User: The target is a predicted metal-binding, possibly nucleic acid-binding protein from Halanaerobiales, perhaps just one domain of it: MEIDLSRLEETGSHGKISRQVDFPDISFRHEKLETPSPFKLELDIYSTKDSFVFSGILEGEILLTCSRCLEKFLHGIKLKIDEELMKNEIDDLSRVDLTSNLVEDILLSLPIKPVCSEDCKGLCSVCGHNLNEGDCGCNRESIDPRLAKLKEFYDKQ

The starting binder is a nanobody, numbered sequentially along its chain: EVQLQASGGGLVQAGGSLRLSCAASRSSSGPFIMGWYRQAPGKQRELVASIGSLGYTIYPDSVKGRFAISRDNAENTVYLQMNSLKPEDTAVYYCNTRFSASQQFWGQGTQVTVSS

Predicted complex (target, then binder):
């Protein structure tokens, strides 16, 4: 996503952008993440003596995999964007690319262990059934025989 | 705080159709994922359909191809078109709005009964 800043070079200039942005190639922890719909970006751009300052909102949805049940789910994103680019580090003011900055902001907002719901029951440890779709009837509370013997000792006290 | 009202349930013969609707009272800016869930007697509540703010949809295999979720963002309303209904679709249907796993709101249910 490229922005033309050439008309904002003078210190004190102000610009606005409002657009839809696609992020086709996001990686998170070595996995590709899907963005099934464009994001909505609203930015104010301020030219300072030495930099451009970007302030605004990035909204959208990202498709994540639940760490408990492994089903895909939509995760909502609404981020306040605050970015600064130094003027002396910009090669071409007519083609300034913020994509990597915005992707980093998205990734920093993501949970380390995403879940589709706080009450997600996950997968059965015995048969792999998704317990949110109903109980499979497996016995998941079996006790190690060594621990069963210890429990029996306590119960006799 | 979001309040949700689901409507459109009823009794229908197998092979028939119903359209559910659910209006949300709160109009907040930002991502607002909506969905339909169902719960049959003696069973757990299960996802039926989910839709993102820009229209991306998710369906479990049990209803894929028969049910269609849609939304009207201007009215804050989500719809569920249910076609080719089967007796196993009999349940109380609930609508839901969600921003994250910890921030979600539920509507009152509407009964759907499919006779054989």
């Amino acid at each position: 996503m490229e922005i033309d800043l050439s008309r904002l070079e003078e210190t004190g200039s102000h610009g606005k952008i409002s657009r839809q942005v696609d992020f086709p190639d996001i990686s998170f922890r070595h996995e590709k993440l899907e963005t099934p719909s464009p994001f909505k970006l609203e930015l104010d751009i301020y030219s300072t003596k030495d930099s451009f300052v970007f302030s605004g909102i990035l909204e959208g949805e990202i498709l994540l995999t639940c760490s408990r049940c492994l089903e895909k789910f939509l995760h909502g994103i609404k981020l306040k964007i605050d970015e600064e680019l130094m003027k002396n580090e910009i090669d071409d003011l007519s083609r300034v690319d913020l994509t990597s900055n915005l992707v980093e902001d998205i990734l920093l907002s993501l949970p380390i262990k995403p879940v589709c719901s706080e009450d997600c029951k996950g997968l059965c440890s015995v048969c792999g059934h998704n317990l949110n779709e109903g109980d499979c009837g497996c016995n998941r509370e079996s006790i190690d025989p060594r621990l069963a013997k210890l429990k029996e000792f306590y119960d006799k006290q | 705080e979001v309040q949700l009202q689901a409507s459109g349930g009823g009794l229908v013969q197998a092979g028939g159709s119903l359209r559910l609707s659910c209006a949300a009272s709160r109009s907040s800016s930002g991502p607002f994922i909506m969905g339909w869930y169902r719960q049959a007697p003696g069973k757990q509540r299960e996802l039926v359909a989910s839709i993102g703010s820009l229209g991306y949809t998710i369906y479990p295999d049990s209803v894929k191809g028969r049910f269609a979720i849609s939304r009207d963002n201007a009215e804050n309303t989500v719809y569920l078109q249910m076609n080719s209904l089967k007796p196993e679709d009999t349940a109380v249907y609930y609508c839901n709005t969600r921003f994250s796993a910890s921030q979600q709101f539920w509507g009152q249910g509407t009964q759907v009964t499919v006779s054989s």

Model: None of these binders has been made or tested, so structures and binding outcomes alike are predictions.

User: How would you characterise binding after Tyr56→Asp in the binder's CDR2?

Model: Severely impaired, by prediction, compared with the starting design. Tyr56 rests against the target's Pro36 and Leu74, nonpolar side chains that suit an aromatic ring. With aspartate, no reliable binding pose emerges. A short, charged group probably cannot cover that patch and is costly to withdraw from water.

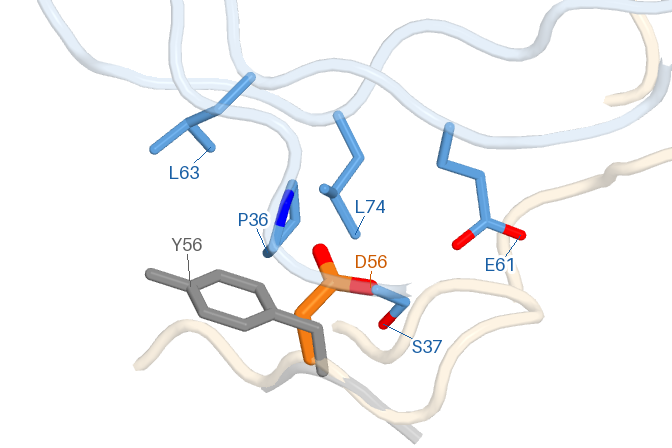
Tyr56→Asp overlaid on the earlier pose near target Pro36, Leu63 and Leu74, with the old side chain gray, the new one orange and target residues blue. Dashes in these pictures mark polar contacts in a single prediction; the discussion ignores those that don't recur across predictions.

User: Would Ser53→Arg, also in CDR2, help or hurt the interaction?

Model: It is predicted to hurt badly. Ser53 hydrogen-bonds to the target's Glu61 through both its backbone and its side chain. Arginine could in principle pair with that glutamate, but the complex is no longer modelled with confidence. The likely trouble is size, since a residue this close to the target has little room to grow.

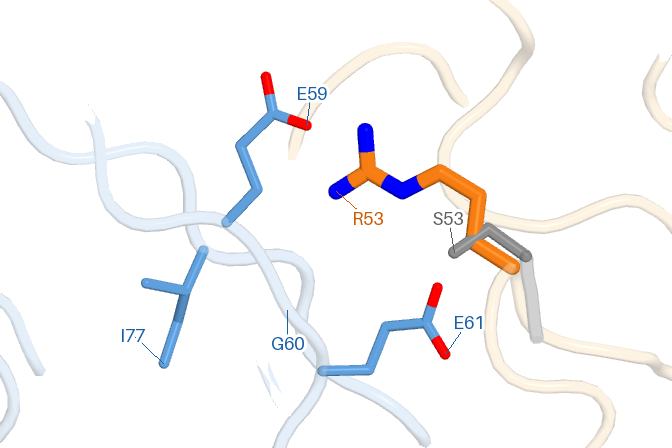
Ser53→Arg overlaid on the earlier pose beside target Glu59, Gly60 and Glu61.

User: Where does Phe99→Pro in CDR3 belong: stronger binder, weaker binder or no change?

Model: A much weaker binder, as computed. Phe99 lies against the target's Lys78, and the proline design has no dependable pose. Proline removes the ring, but it also restricts the backbone and eliminates an amide hydrogen. This design alone cannot tell those effects apart.

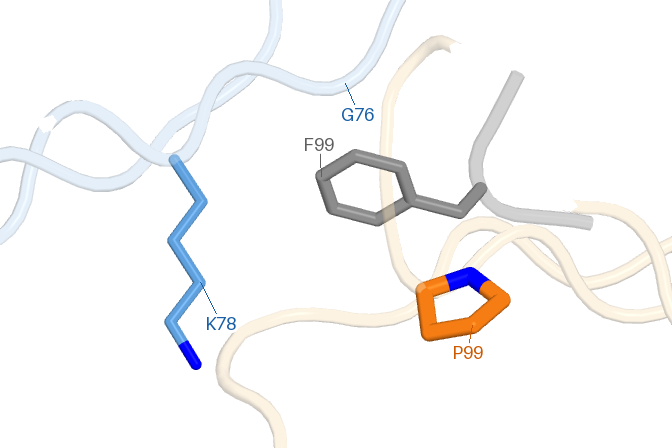
Phe99→Pro with target Gly76 and Lys78.

User: Can I order Ser53→Thr without worrying about losing binding?

Model: No, predicted binding drops, though less than with arginine. Threonine keeps a hydroxyl that could serve the target's Glu61, yet its pose is uncertain. Together, the two substitutions suggest a site so tight that even an added methyl group interferes.

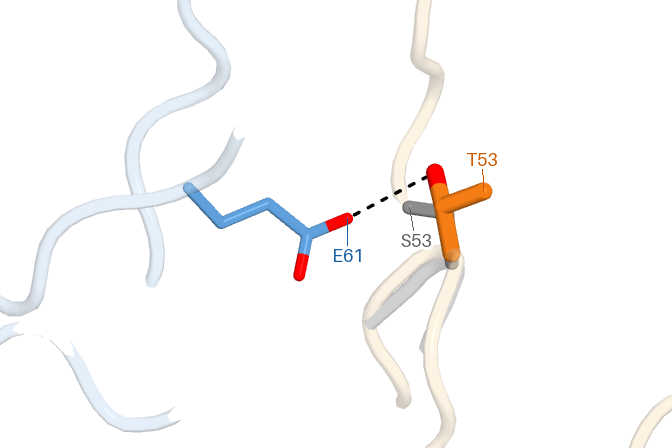
Ser53→Thr beside target Glu61.

User: Does Gly30→Pro in CDR1 cost us anything in binding?

Model: Yes, the expected loss is large. Gly30 only brushes the target's Glu59 and Lys78, and with proline there is no trustworthy pose to inspect. Glycine can adopt backbone angles that proline cannot, which may matter for placing the neighbouring binder residues Ser29 and Pro31 on the target.

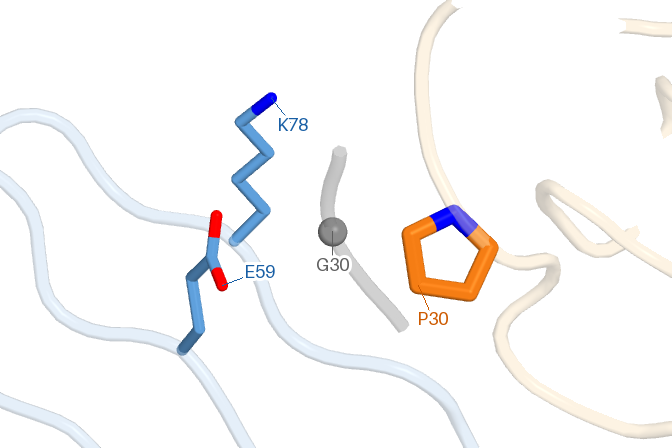
Gly30→Pro overlaid on the earlier pose near target Glu59 and Lys78.

User: Is binding diminished in the CDR2 variant Leu54→Tyr?

Model: No, it is predicted to be enhanced, and this design becomes the running best. Leucine touches the target's Ser37 and Pro38, whereas tyrosine keeps Ser37 and lies against Gly60 and Glu61. Glycine has no side chain, so it plausibly leaves a stretch of strand open to a flat ring.

Elsewhere, the binder's Tyr56 reaches target Leu63, and its framework Gln44 forms a hydrogen bond to Lys121. The binder's Ser53 gives up its side-chain bond to Glu61, and Phe99 comes away from Lys78.

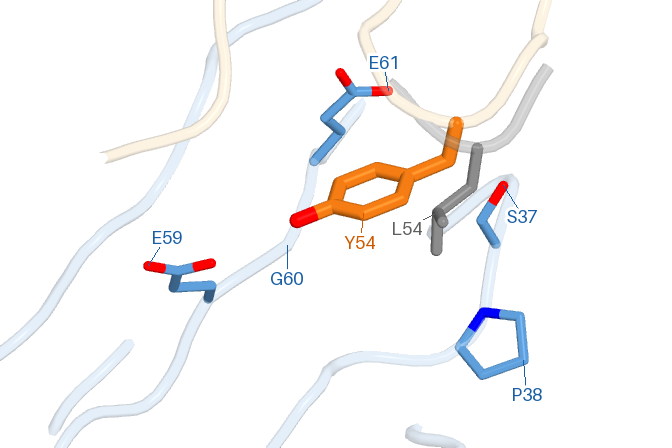
Leu54→Tyr among target Ser37, Pro38, Gly60 and Glu61.

User: What is the binding outcome of adding Ser100→Val in CDR3?

Model: Predicted binding is impaired relative to the running best. Ser100 has no lasting contact with the target, while valine settles against Gly76 and Lys78. However, the binder loses hydrogen bonds from the Ser29 backbone to target Lys78 and from Gln44 to target Lys121. Those losses may outweigh the new packing.

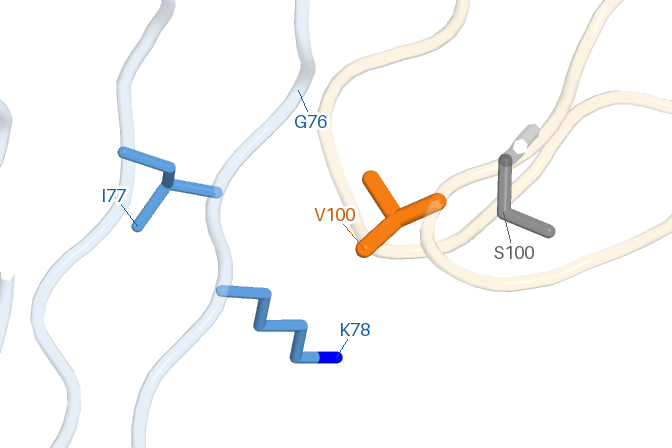
Ser100→Val near target Gly76, Ile77 and Lys78, with the old binder overlaid on the new pose.

User: Would Phe99→Asp help or hurt?

Model: It helps in the predictions, giving a new running best that carries Tyr54 and Asp99. Neither phenylalanine nor aspartate holds a steady target contact in this background, so the effect looks indirect. The binder's Pro31 gains contact with target Gly76 and its Ser100 with Ile77, although the Gln44 bond to Lys121 goes.

Replacing an idle, bulky ring with a small polar group may let the loops sit better. It also suggests that proline's problem here was the backbone constraint more than the missing ring.

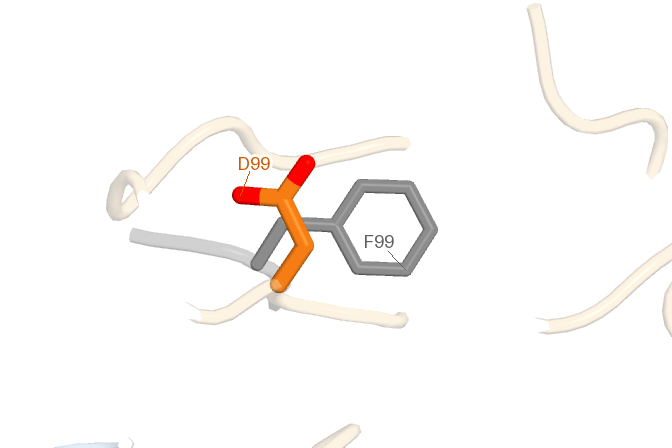
Phe99→Asp, with no target residue close enough to be drawn.

User: On that background, is Ser100→Val a stronger binder, a weaker binder or no change?

Model: A stronger binder, as modelled, and it becomes the running best. Serine now touches the target's Ile77, and valine extends that contact across Gly76, Ile77 and Lys78, with no losses apparent elsewhere. Its compact, nonpolar side chain suits lying along a strand.

The earlier valine design differs only in having Phe99, so the value of this substitution depends on its neighbour. Asp99 probably lets the loop present valine without straining other contacts.

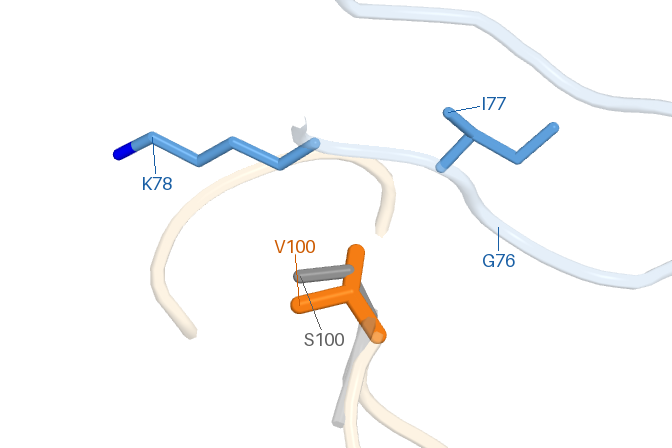
Ser100→Val beside target Gly76, Ile77 and Lys78.

User: Can I order Tyr54→Asn and count on keeping binding?

Model: No, binding is expected to fall sharply. Tyr54 covers the target's Ser37, Gly60 and Glu61, and the asparagine design cannot be placed with confidence. With tyrosine ahead of leucine and asparagine faring poorly, the position seems to reward a broad surface that a small amide cannot supply.

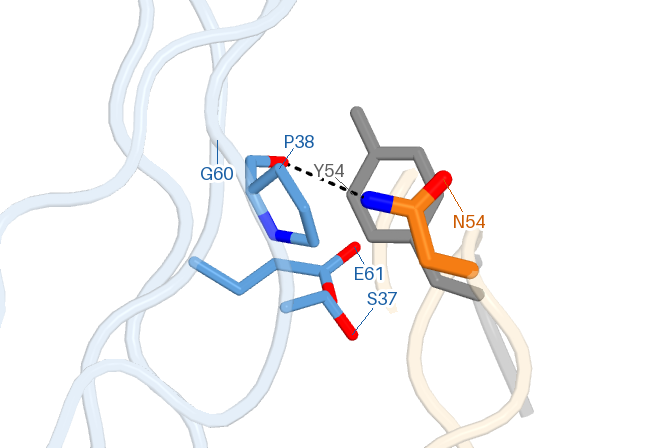
Tyr54→Asn with target Ser37, Pro38, Gly60 and Glu61.

User: Is there any binding cost to Gln104→Glu in CDR3?

Model: No, it gains predicted binding and joins Tyr54, Asp99 and Val100 in the running best. Glutamine hydrogen-bonds to the target's Ser117. Glutamate keeps that bond, fits closely against Ser117 and adds a hydrogen bond to the backbone of Glu118.

An acid might seem a poor match for a loop containing Glu118 and Asp119. But its partners are a serine and the backbone, and a carboxylate is a strong acceptor for hydroxyl and amide hydrogens, which probably explains the gain.

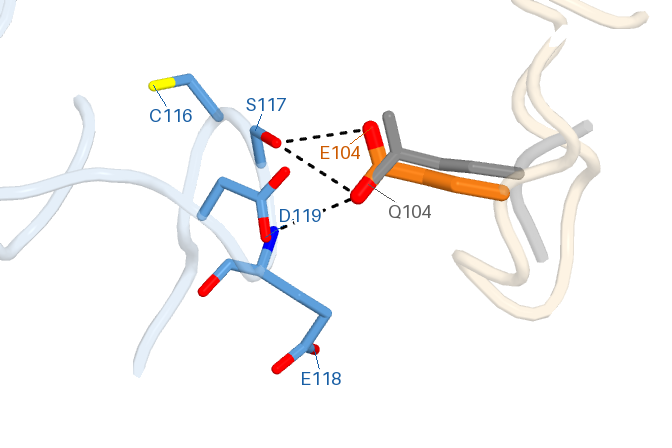
Gln104→Glu beside target Cys116, Ser117, Glu118 and Asp119.

User: Does Gly52→Ser in CDR2 diminish binding?

Model: Yes, greatly, according to the prediction. Gly52 just grazes the target's Glu61 and Leu74, and serine yields no convincing pose. Slight contact need not mean spare room: even a small side chain may crowd the target or distort the loop carrying the binder's Ser53, Tyr54 and Tyr56.

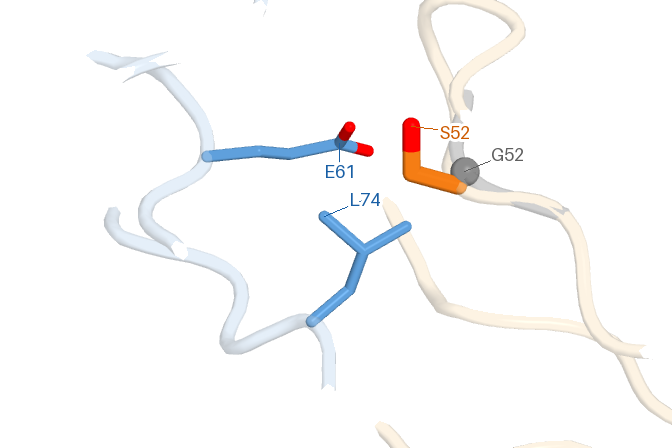
Gly52→Ser overlaid on the earlier pose near target Glu61 and Leu74.

User: How would you describe binding with Ser29→Asp in CDR1?

Model: Essentially unchanged in the prediction, so the running best keeps serine. Ser29 hydrogen-bonds to the target's Lys78, while aspartate rests against the same lysine and forms a salt bridge. One polar interaction replaces another, and the extra attraction may be offset by the cost of pulling water off both charges.

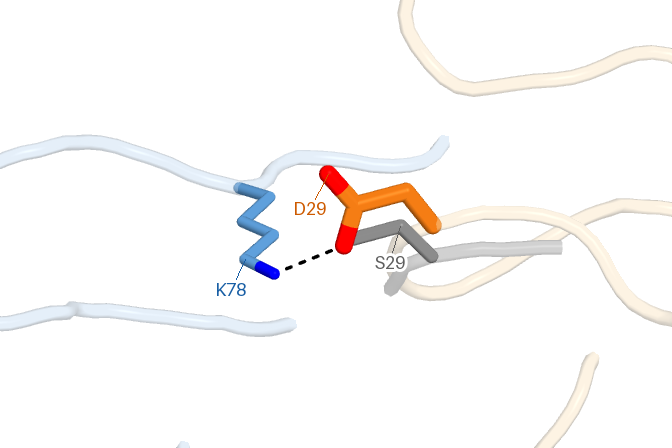
Ser29→Asp beside target Lys78.

User: Does Ile58→Val in CDR2 help or hurt?

Model: It hurts modelled binding and is not carried forward. Isoleucine leans on the target's Phe73, whereas valine, one carbon shorter, touches Leu74 instead. Both are nonpolar and branched, so the difference is probably reach, with the new contact failing to make up for leaving Phe73.

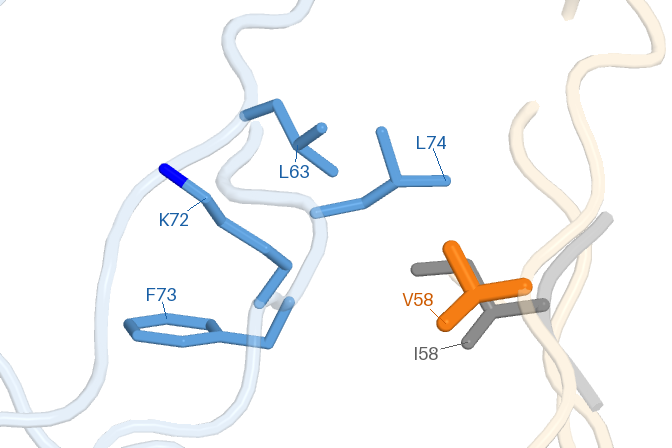
Ile58→Val near target Leu63, Lys72, Phe73 and Leu74.

User: Which bin does Gly30→Arg fall into: stronger, weaker or no change?

Model: Far weaker, by prediction. Glycine skims the target's Glu59 and Lys78, but arginine finds no stable partner, not even that glutamate. CDR1 appears to rearrange: the binder's Pro31 leaves target Glu59 and Gly60, and its Phe32 moves onto those residues and Gly76. In CDR3, Arg98 also loses contact with target Phe73.

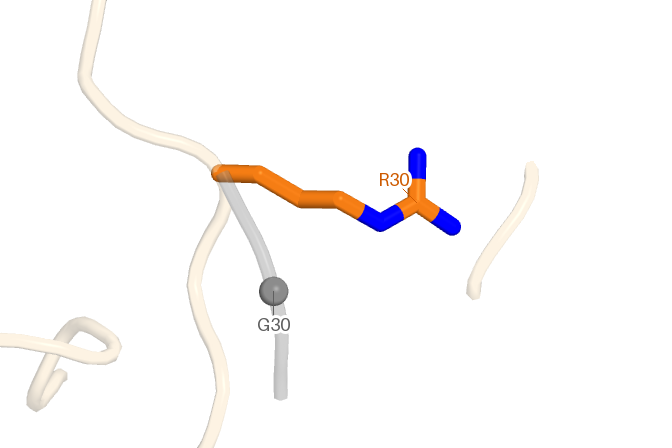
Gly30→Arg with the old binder overlaid on the new pose and no target residue close enough to be drawn.

User: Could I order Gly30→Asp without risking binding?

Model: No, a steep drop is predicted, and the running best stands. Aspartate trades glycine's light touch for no steady contact. Again the binder's Pro31 leaves target Glu59 and Gly60, and Arg98 leaves Phe73. The binder's Phe32 meets Glu59 and Gly76, and Tyr54 gains a hydrogen bond to Glu59, evidently without compensating.

Opposite charges cause much the same rearrangement, and proline also fares badly. That points to a need for glycine's backbone freedom or minimal size.

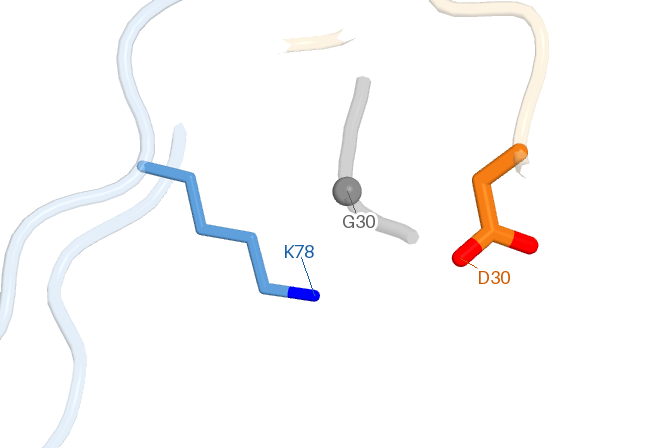
Gly30→Asp near target Lys78, with the old binder overlaid on the new pose.

User: Which design is best overall, and what does this target want from a binder?

Model: The best combines Leu54→Tyr, Phe99→Asp, Ser100→Val and Gln104→Glu. It has a confidently modelled interface and is predicted to bind far better than the starting design.

Its sequence is: EVQLQASGGGLVQAGGSLRLSCAASRSSSGPFIMGWYRQAPGKQRELVASIGSYGYTIYPDSVKGRFAISRDNAENTVYLQMNSLKPEDTAVYYCNTRDVASQEFWGQGTQVTVSS

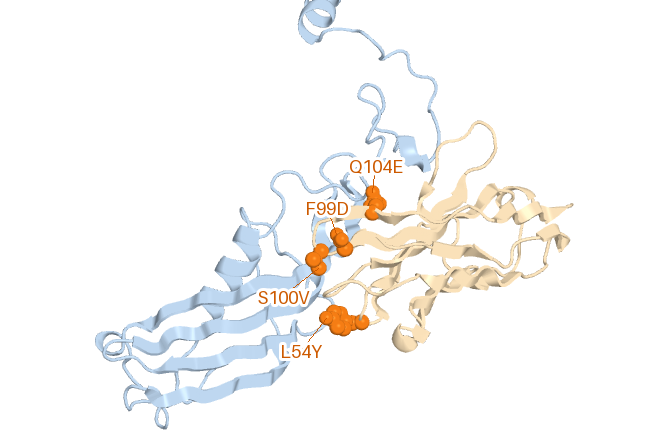
The whole final complex, with the target pale blue, the binder pale orange and the side chains changed from the start shown as orange spheres.

The predictions favor aromatic and nonpolar side chains over the target's strands. The binder's Tyr54 covers target Gly60 and Glu61, Tyr56 covers Pro36, Leu63 and Leu74, and Ile58 reaches Phe73. Val100 lies along target Gly76 to Lys78, but pays off with Asp99 beside it and not with Phe99. The binder's Pro31 and Ile33 add packing around target Glu61, though neither is varied here.

For polar contacts, the predictions favor a small Ser53 whose backbone bonds to target Glu61, either serine or aspartate at binder position 29 facing Lys78, and Glu104 bonding to Ser117 and the Glu118 backbone. Also present, but unvaried, are the binder's Arg98 against target Phe73 and the Val115 backbone, Gln44 against Lys121, and Arg45 in a salt bridge with Asp119.

In the binder, the predictions argue against replacing Gly30 or Gly52, enlarging Ser53, shortening Ile58, putting proline at 99, or exchanging Tyr54 or Tyr56 for a small polar residue.